The binder covered a surface of an antitoxin Xre/MbcA/ParS-like toxin-binding domain-containing protein from Gammaproteobacteria, where helices and loops present aromatic, polar and basic side chains beside the end of the chain. The binder was an antibody Fv, and its heavy and light chains are each numbered sequentially here. Nothing was measured in a lab: the structures were predicted, and every effect was judged from the computed interface.

Target sequence: MDIETWNKYVDCFRKEFDSCDFKDELINVCGGYDDVACAVFFHTRSNAIKWMNSKLPALENKIPRQEIDNGNIISVRKVILRMPC

Starting design: VH: EVQLVQSGAEVKKPGASVKVSCKASGYTSTYAIDHWVRQAPGQGLEWIGGINLTKGVIKYRQKFQGRVTMTADTSTSTVYMELSSLRSEDTAVYYCAREEYDIFLVPYTTIFEVWGQGTLVTVSS VL: DVQVTQSPSSLSASVGDRVTITCRSSQSLVDDDGDKYLSWYLHKPGKAPQLLIYEASTRASGVPDRFSGSGSGTDFTLTISSLQPEDFATYYCMQGYQTPLTFGQGTKVEIK

Predicted complex (target, then binder):
Amino acid sequence: MDIETWNKYVDCFRKEFDSCDFKDELINVCGGYDDVACAVFFHTRSNAIKWMNSKLPALENKIPRQEIDNGNIISVRKVILRMPC
Amino acid sequence: EVQLVQSGAEVKKPGASVKVSCKASGYTSTYAIDHWVRQAPGQGLEWIGGINLTKGVIKYRQKFQGRVTMTADTSTSTVYMELSSLRSEDTAVYYCAREEYDIFLVPYTTIFEVWGQGTLVTVSS
Amino acid sequence: DVQVTQSPSSLSASVGDRVTITCRSSQSLVDDDGDKYLSWYLHKPGKAPQLLIYEASTRASGVPDRFSGSGSGTDFTLTISSLQPEDFATYYCMQGYQTPLTFGQGTKVEIK
Repeated sequence: MDIETWNKYVDCFRKEFDSCDFKDELINVCGGYDDVACAVFFHTRSNAIKWMNSKLPALENKIPRQEIDNGNIISVRKVILRMPC
Repeated sequence: EVQLVQSGAEVKKPGASVKVSCKASGYTSTYAIDHWVRQAPGQGLEWIGGINLTKGVIKYRQKFQGRVTMTADTSTSTVYMELSSLRSEDTAVYYCAREEYDIFLVPYTTIFEVWGQGTLVTVSS
Repeated sequence: DVQVTQSPSSLSASVGDRVTITCRSSQSLVDDDGDKYLSWYLHKPGKAPQLLIYEASTRASGVPDRFSGSGSGTDFTLTISSLQPEDFATYYCMQGYQTPLTFGQGTKVEIK
């Protein structure tokens, strides 16, 4: 998936991210990647930080925050794209 | 365990509108899509549309676009379907059905695991 | 739109019979990860539909072992290995691959 397609996807959610009461904390948990924070908030709402710190079967039981820290942000973005709208 | 309870039967004249409610109770997931499906006499099941309760995303089958409105009241765990400009062909049993999903178990396939009891809407002159 | 077509439209059978219902889709219901967006429902008059099978072959909770699903791509099958009195109903397949979500026309299973 190219970054241009990802950015267009995320742009659909940016207005709703303004409603996030824990915006700065979530961005920090996402390694400073506000695109990931924005998308995770849209899909998971109040569970966004928990989601970022949980082992996910779709991520081979790895933790999204740790995958970002390890340079594997593309894998995290792919899991986000599979969530139901 | 989730239960869906729908509003009672309605009799309407052509040209009127009907609003059917569907209230969720019991143990429920935060992440759900509520769908509306109808069955006209002697016909099969027909999907009308769905509303994602968490995200507010709404999708309608094209043939109902412009006549159907789906809304939700999260404080009462109730979704609504309003169908306007009723015709005799709209006589049917209307079901709500819930798709619950687990954000920690992505990917997920769409299924209707829980159904309301149905609401008969009769449109007659 | 994705269309799904069931065969047969109706059938007559006796208790203990093996029943096979097919569902054919106008396009593949399998995504790049191998997930199969086909489910089966049972519907009796005056009752809500009941989920039987999802993801083509997985039985829903509480569904008896006599119900099984199979298939991939565009061709799917529901099998009832030994028909019971409570199984006389109309059966529907549904594709969940894309909106609008669509059901087959139904297969009525009647007592012989």

## Heavy Y108F

The substitution heavy Y108F was predicted to be harmless, with no real gain. In CDR-H3, heavy Tyr108 had rested against target Pro84, whereas phenylalanine, the same ring without the hydroxyl, made no consistent contact. That contact appeared dispensable in this setting, and the starting design remained the current lead.

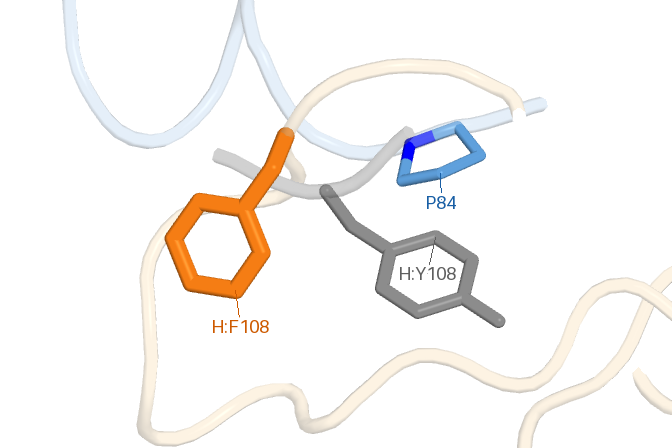
Heavy Y108F is shown beside target Pro84, with the old side chain gray, the new one orange and the target blue. Dashes in these pictures mark polar contacts in a single prediction; the description keeps to bonds found in a majority of the models.

## Heavy T54E

Heavy T54E, in CDR-H2, was predicted to be neutral and was not kept. Threonine and glutamate both lay against target Arg45, and the added negative charge produced no salt bridge. Elsewhere, heavy Val57 reached target Phe42, heavy Tyr108 replaced heavy Pro107 against target Arg82, and heavy Phe104 left target Leu56, with no evident net benefit.

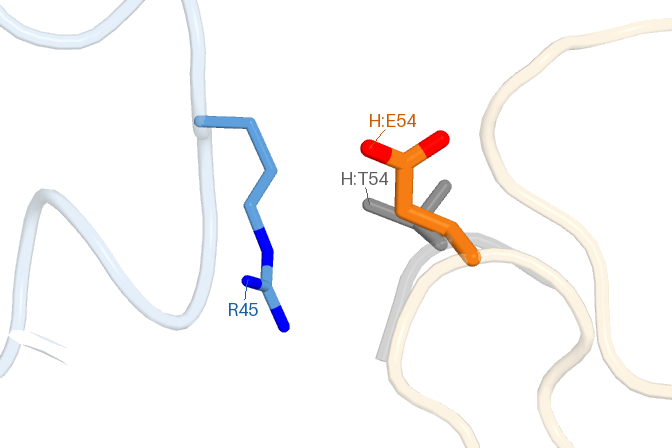
Heavy T54E is shown with target Arg45.

## Heavy L105E

Heavy L105E was predicted to be helpful, and this variant became the current lead. The CDR-H3 leucine had packed against target Pro57, which the glutamate only grazed. Neighbouring heavy Val106 took up the contact with that proline, and heavy Tyr108 took over from heavy Pro107 at target Arg82. Since the glutamate formed no salt bridge, the gain may have come from placing a polar residue at the rim and letting the loop settle differently.

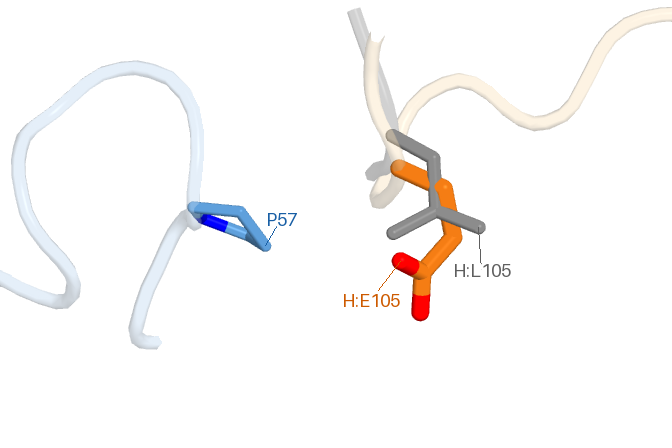
Heavy L105E is shown with target Pro57.

## Heavy Y31I + heavy K55Y

Together, heavy Y31I + heavy K55Y were predicted to be very harmful and were discarded. In the current lead, heavy Tyr31 of CDR-H1 lay on target Thr44 and hydrogen-bonded to its backbone and to target Asn47. Heavy Lys55 of CDR-H2 ran along target Phe42, His43 and Cys85, with hydrogen bonds to His43 and the Pro84 backbone. The variant could not be placed reliably on the target. Isoleucine lacks tyrosine's hydroxyl and tyrosine is much broader than lysine, so either change could have contributed.

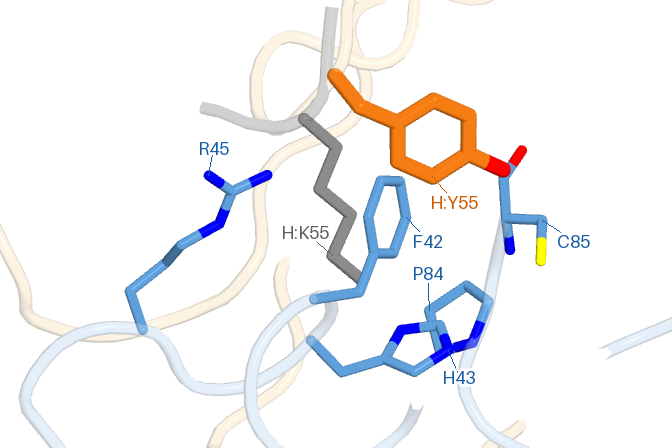
Heavy K55Y is shown among target Phe42, His43, Arg45, Pro84 and Cys85.

## Heavy I103L + light D35E

The pair heavy I103L + light D35E was predicted to be strongly harmful, so the current lead stood. Heavy Ile103 in CDR-H3 had packed against target Thr44 and Trp51. Leucine kept the threonine contact and the backbone hydrogen bond to the tryptophan, but no longer packed against it. In CDR-L1, light Asp35 had formed a salt bridge with target Arg82, while the longer glutamate found no stable partner. Each conservative change thus cost an interaction, and this variant could not separate their effects.

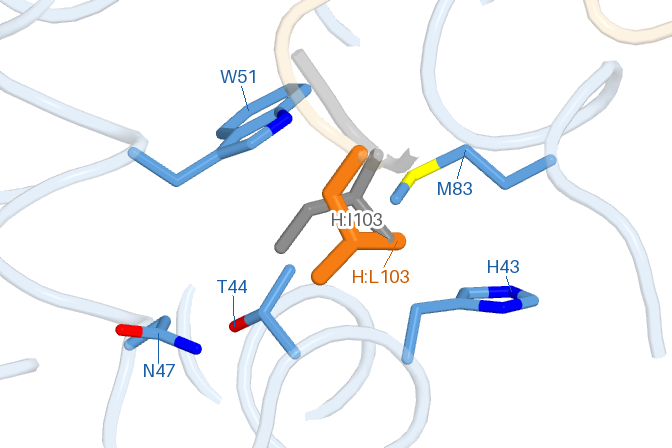
Heavy I103L is shown with target His43, Thr44, Asn47, Trp51 and Met83.

## Heavy Y101W + heavy I103H

Heavy Y101W + heavy I103H, both in CDR-H3, were predicted to be very harmful and were not carried forward. Heavy Tyr101 had lain against target Pro84, and heavy Ile103 against target Thr44 and Trp51. No trustworthy arrangement of the new complex emerged. A larger ring at the proline or a polar ring at the tryptophan might have spoiled the fit, but neither could be singled out.

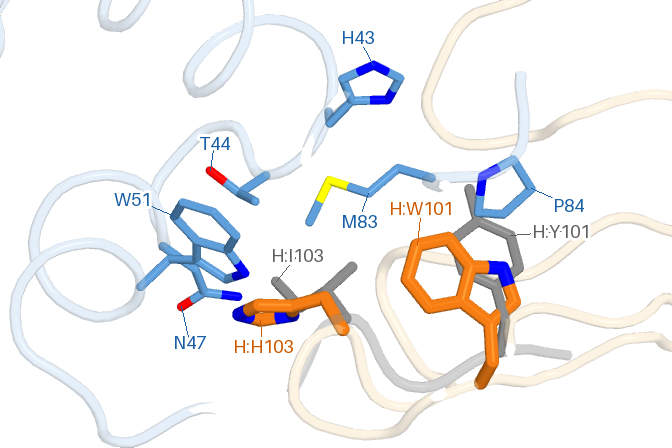
Heavy Y101W + heavy I103H are shown with target His43, Thr44, Asn47, Trp51, Met83 and Pro84.

## Heavy I103L

On its own, heavy I103L was predicted to be strongly harmful and was rejected. Leucine again kept target Thr44 and the backbone hydrogen bond to target Trp51, but its side chain met target Met83 instead of the tryptophan. Heavy Lys55 also lost touch with target Cys85. The two isomers differ only in where they branch, which suggests that this site depended on shape as well as hydrophobicity. This substitution was enough to account for the earlier loss with light D35E, whose own effect remained unknown.

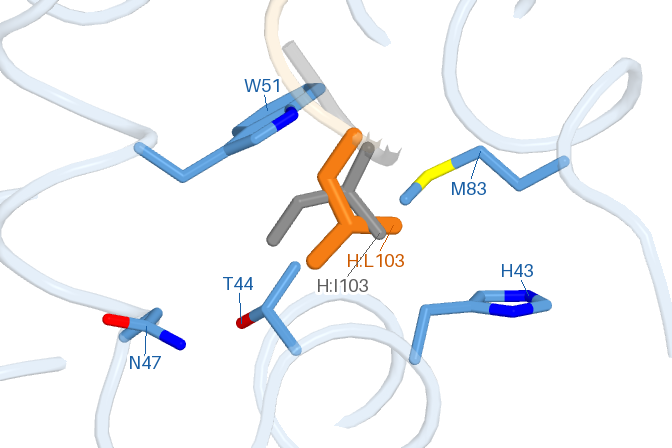
Heavy I103L is shown amid target His43, Thr44, Asn47, Trp51 and Met83.

## Heavy V106G

Removing a CDR-H3 side chain with heavy V106G was predicted to be harmless. The valine had touched target Pro57, Ala58 and Arg82, and glycine held none of these contacts, although heavy Ile103 gained one with target Asn47. The valine's packing therefore seemed to contribute little, or to be easily offset. The current lead kept its valine.

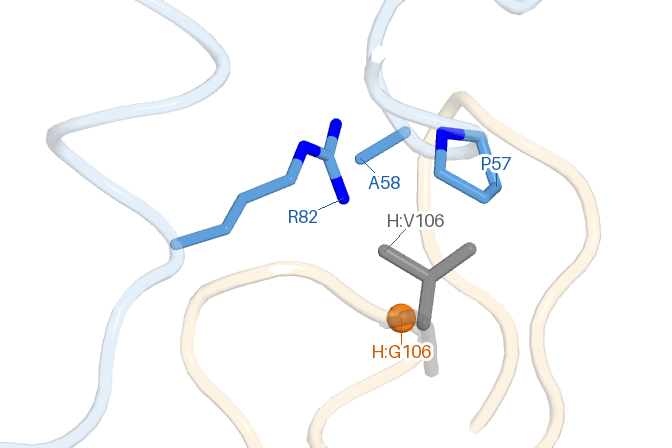
Heavy V106G is shown with target Pro57, Ala58 and Arg82.

## Heavy E99Q + light D33Y

The combination heavy E99Q + light D33Y was predicted to be helpful, and both substitutions joined heavy L105E in the current lead. Heavy Glu99 in CDR-H3 had no lasting target contact, and glutamine only brushed target Pro84. Light Asp33 in CDR-L1 had both packed against target Arg82 and formed a salt bridge with it, while tyrosine kept just the packing. Heavy Lys55 lost its contact with target Cys85.

An aromatic ring can lie favorably along an arginine, and light Asp35 was still available to balance the charge. Removing the charge at heavy position 99 may also have mattered, so neither substitution could be credited alone.

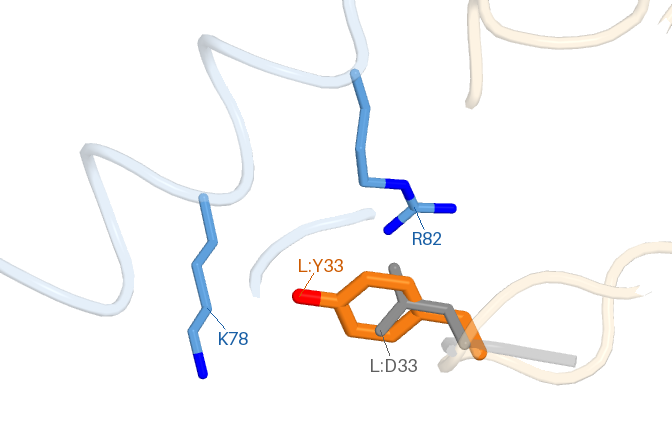
Light D33Y is shown with target Lys78 and Arg82.

## Light T58N

Light T58N was predicted to be neutral and was not adopted. Neither threonine nor asparagine at this CDR-L2 position engaged the target consistently, which probably explains why exchanging one small polar residue for another mattered so little.

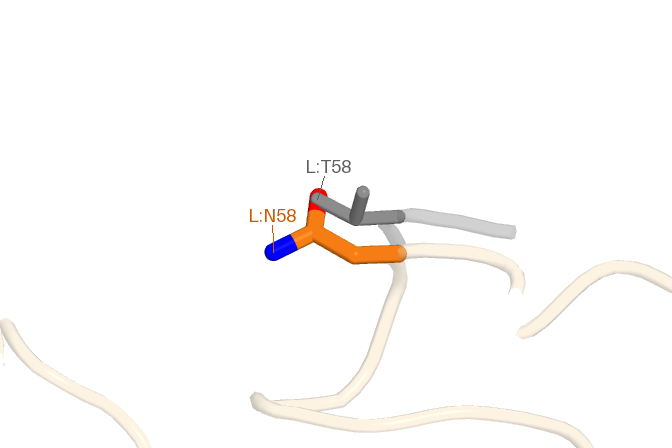
Light T58N is shown with no target residue near enough to draw.

## Light Y33R

Light Y33R was predicted to be harmful, and the tyrosine stayed. Like tyrosine, arginine lay against target Arg82, and it also touched target Ala58 and hydrogen-bonded to its backbone. Heavy Lys55 regained target Cys85 as well. However, the new side chain put a positive charge close to that of target Arg82, and repulsion plausibly outweighed the added contacts.

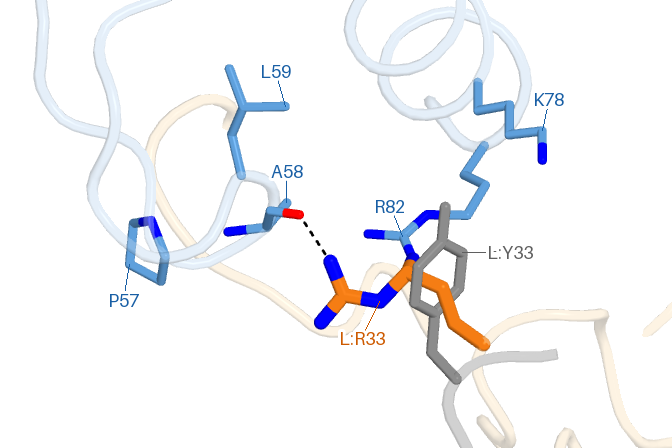
Light Y33R is shown with target Pro57, Ala58, Leu59, Lys78 and Arg82.

## Heavy N52W

In CDR-H2, heavy N52W was predicted to be very harmful and was dropped. The asparagine had packed against target Cys85, the last residue of the chain, and hydrogen-bonded to its backbone. Tryptophan preserved the packing but not the bond. Heavy Lys59 formed a new hydrogen bond to that backbone without rescuing the variant, suggesting that a small polar side chain suited this spot better than a bulky ring.

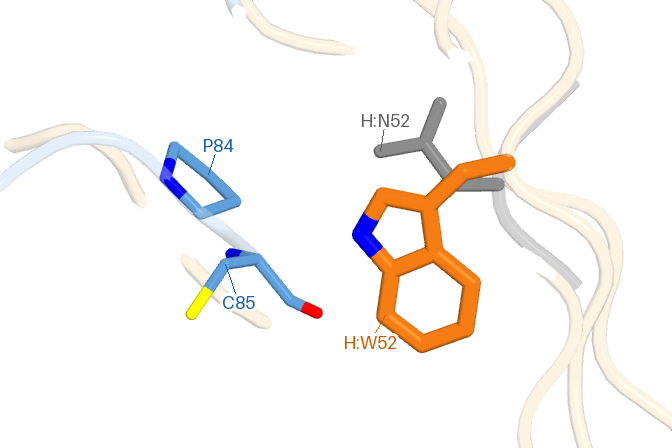
Heavy N52W is shown with target Pro84 and Cys85.

## Heavy E105Q

Heavy E105Q was predicted to be harmless, leaving the current lead unchanged. Glutamate had skimmed target Pro57 and Ala58, and glutamine skimmed only the proline. Because the neutral amide served about as well, the earlier benefit of replacing leucine here probably did not depend on negative charge.

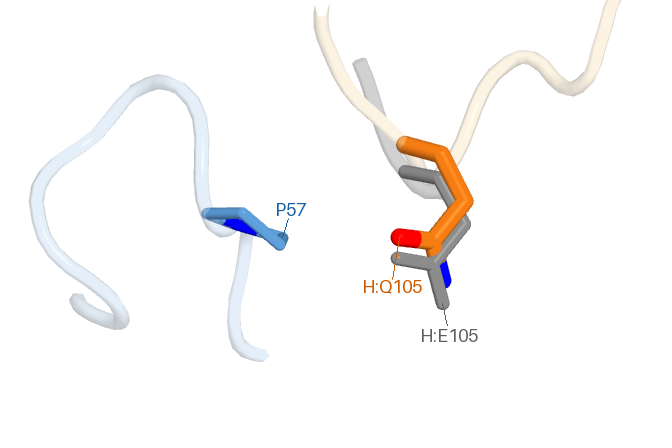
Heavy E105Q is shown with target Pro57.

## Heavy K55V

The substitution heavy K55V was predicted to be strongly harmful and was not kept. Lysine had lain across target Phe42 and His43, hydrogen-bonding to His43 and the Pro84 backbone. With valine, the antibody sat differently on the target, and this residue met target Ala58 instead. A short, branched side chain may have lacked the reach to hold CDR-H2 at its original site.

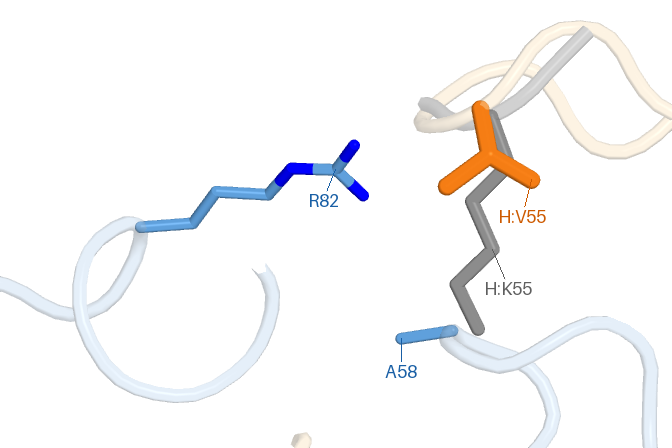
Heavy K55V is shown with target Ala58 and Arg82, with the old binder laid onto the new pose.

## Heavy F104L

Heavy F104L, in CDR-H3, was predicted to be very harmful, so phenylalanine was retained. Its ring had covered target Lys50, Trp51 and Ser54. Leucine kept the last two and added target Leu56, but lost the lysine. New contacts from heavy Val106 to target Val79 and Arg82, and from heavy Pro107 to the same arginine, did not compensate. A broad, flat ring seemed to fit this stretch better than a smaller aliphatic group.

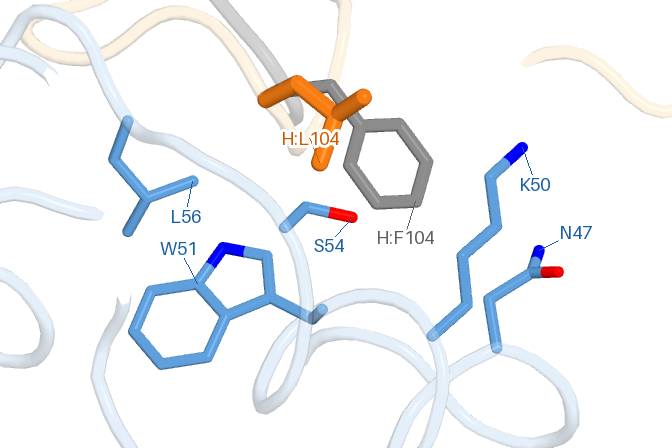
Heavy F104L is shown with target Asn47, Lys50, Trp51, Ser54 and Leu56.

## Heavy K55Y

Taken alone, heavy K55Y was predicted to be strongly harmful and was set aside. Whereas lysine had engaged target Phe42, His43 and Pro84, the tyrosine variant had no dependable placement from which to read contacts. Its long, rigid side chain may have been too large for the site. This change could thus have explained the earlier loss alongside heavy Y31I, leaving the effect of that substitution unresolved.

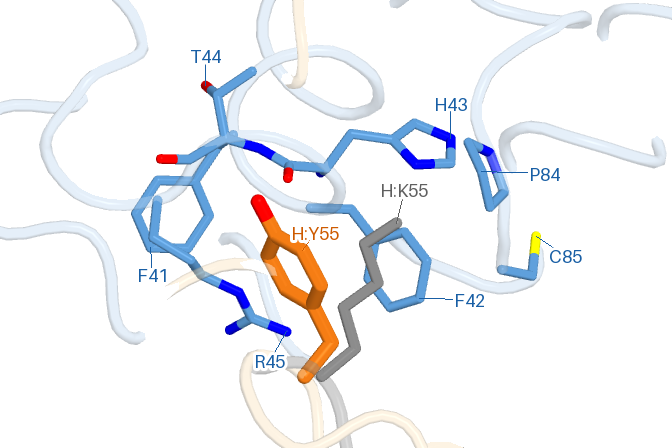
Heavy K55Y, laid onto the earlier design's pose, is shown with target Phe41, Phe42, His43, Thr44, Arg45, Pro84 and Cys85.

## Heavy K55H

Heavy K55H was predicted to be helpful and entered the current lead. Histidine gave up lysine's contacts with target His43 and the Pro84 backbone, and instead packed against target Phe42 and Cys85. Heavy Val57 also came to rest on target Phe42. Lysine's hydrogen bonds were therefore apparently not essential. A compact polar ring may have filled a space that valine could not span and tyrosine would crowd.

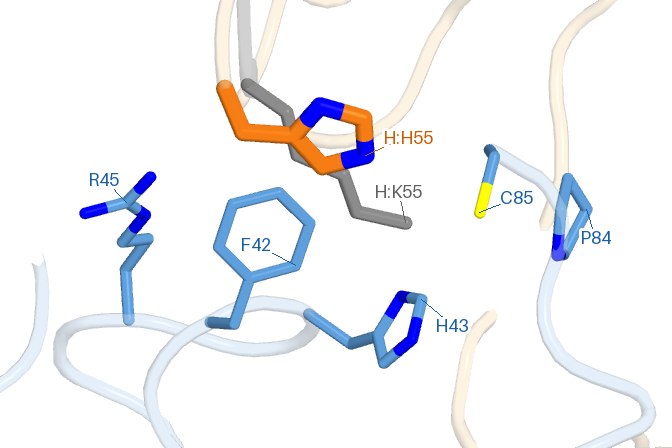
Heavy K55H is shown with target Phe42, His43, Arg45, Pro84 and Cys85.

## The resulting design

The best design overall carried heavy K55H + heavy E99Q + heavy L105E + light D33Y. Its interface was modelled with confidence and was predicted to be far better than that of the starting design.

Final sequence: VH: EVQLVQSGAEVKKPGASVKVSCKASGYTSTYAIDHWVRQAPGQGLEWIGGINLTHGVIKYRQKFQGRVTMTADTSTSTVYMELSSLRSEDTAVYYCARQEYDIFEVPYTTIFEVWGQGTLVTVSS VL: DVQVTQSPSSLSASVGDRVTITCRSSQSLVDDYGDKYLSWYLHKPGKAPQLLIYEASTRASGVPDRFSGSGSGTDFTLTISSLQPEDFATYYCMQGYQTPLTFGQGTKVEIK

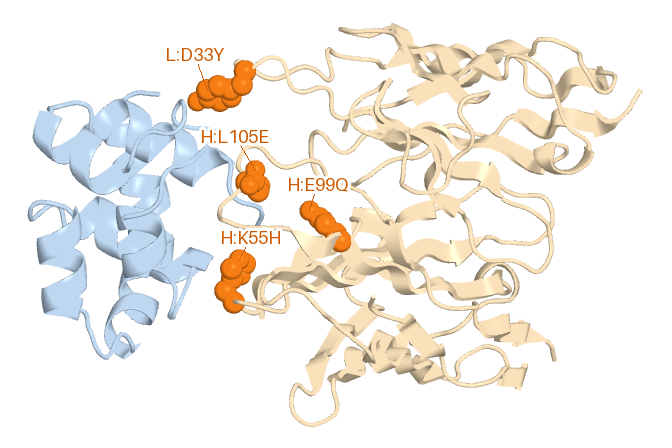
The whole final complex is shown with the target pale blue, the binder pale orange and the side chains that differ from the start as orange spheres.

## What this target wants

Around target Trp51, the predictions favored closely fitted hydrophobic side chains: isoleucine at heavy 103 and an aromatic ring at heavy 104. At target Phe42 and Cys85, they favored histidine at heavy 55 and a small hydrogen-bonding asparagine at heavy 52. Target Arg82 was best met by tyrosine at light 33, introduced together with glutamine at heavy 99, beside a salt bridge from light Asp35. That aspartate, heavy Tyr31 and heavy Tyr101 all held contacts in the final model, but were changed only in pairs, so their individual importance was uncertain.

At the rim, the predictions favored a polar residue at heavy 105, charged or not, and tolerated the substitutions tried at heavy 54, 106 and 108 and light 58. They argued against leucine at heavy 103 or 104, tryptophan at heavy 52, valine or tyrosine at heavy 55, and a positive charge next to target Arg82.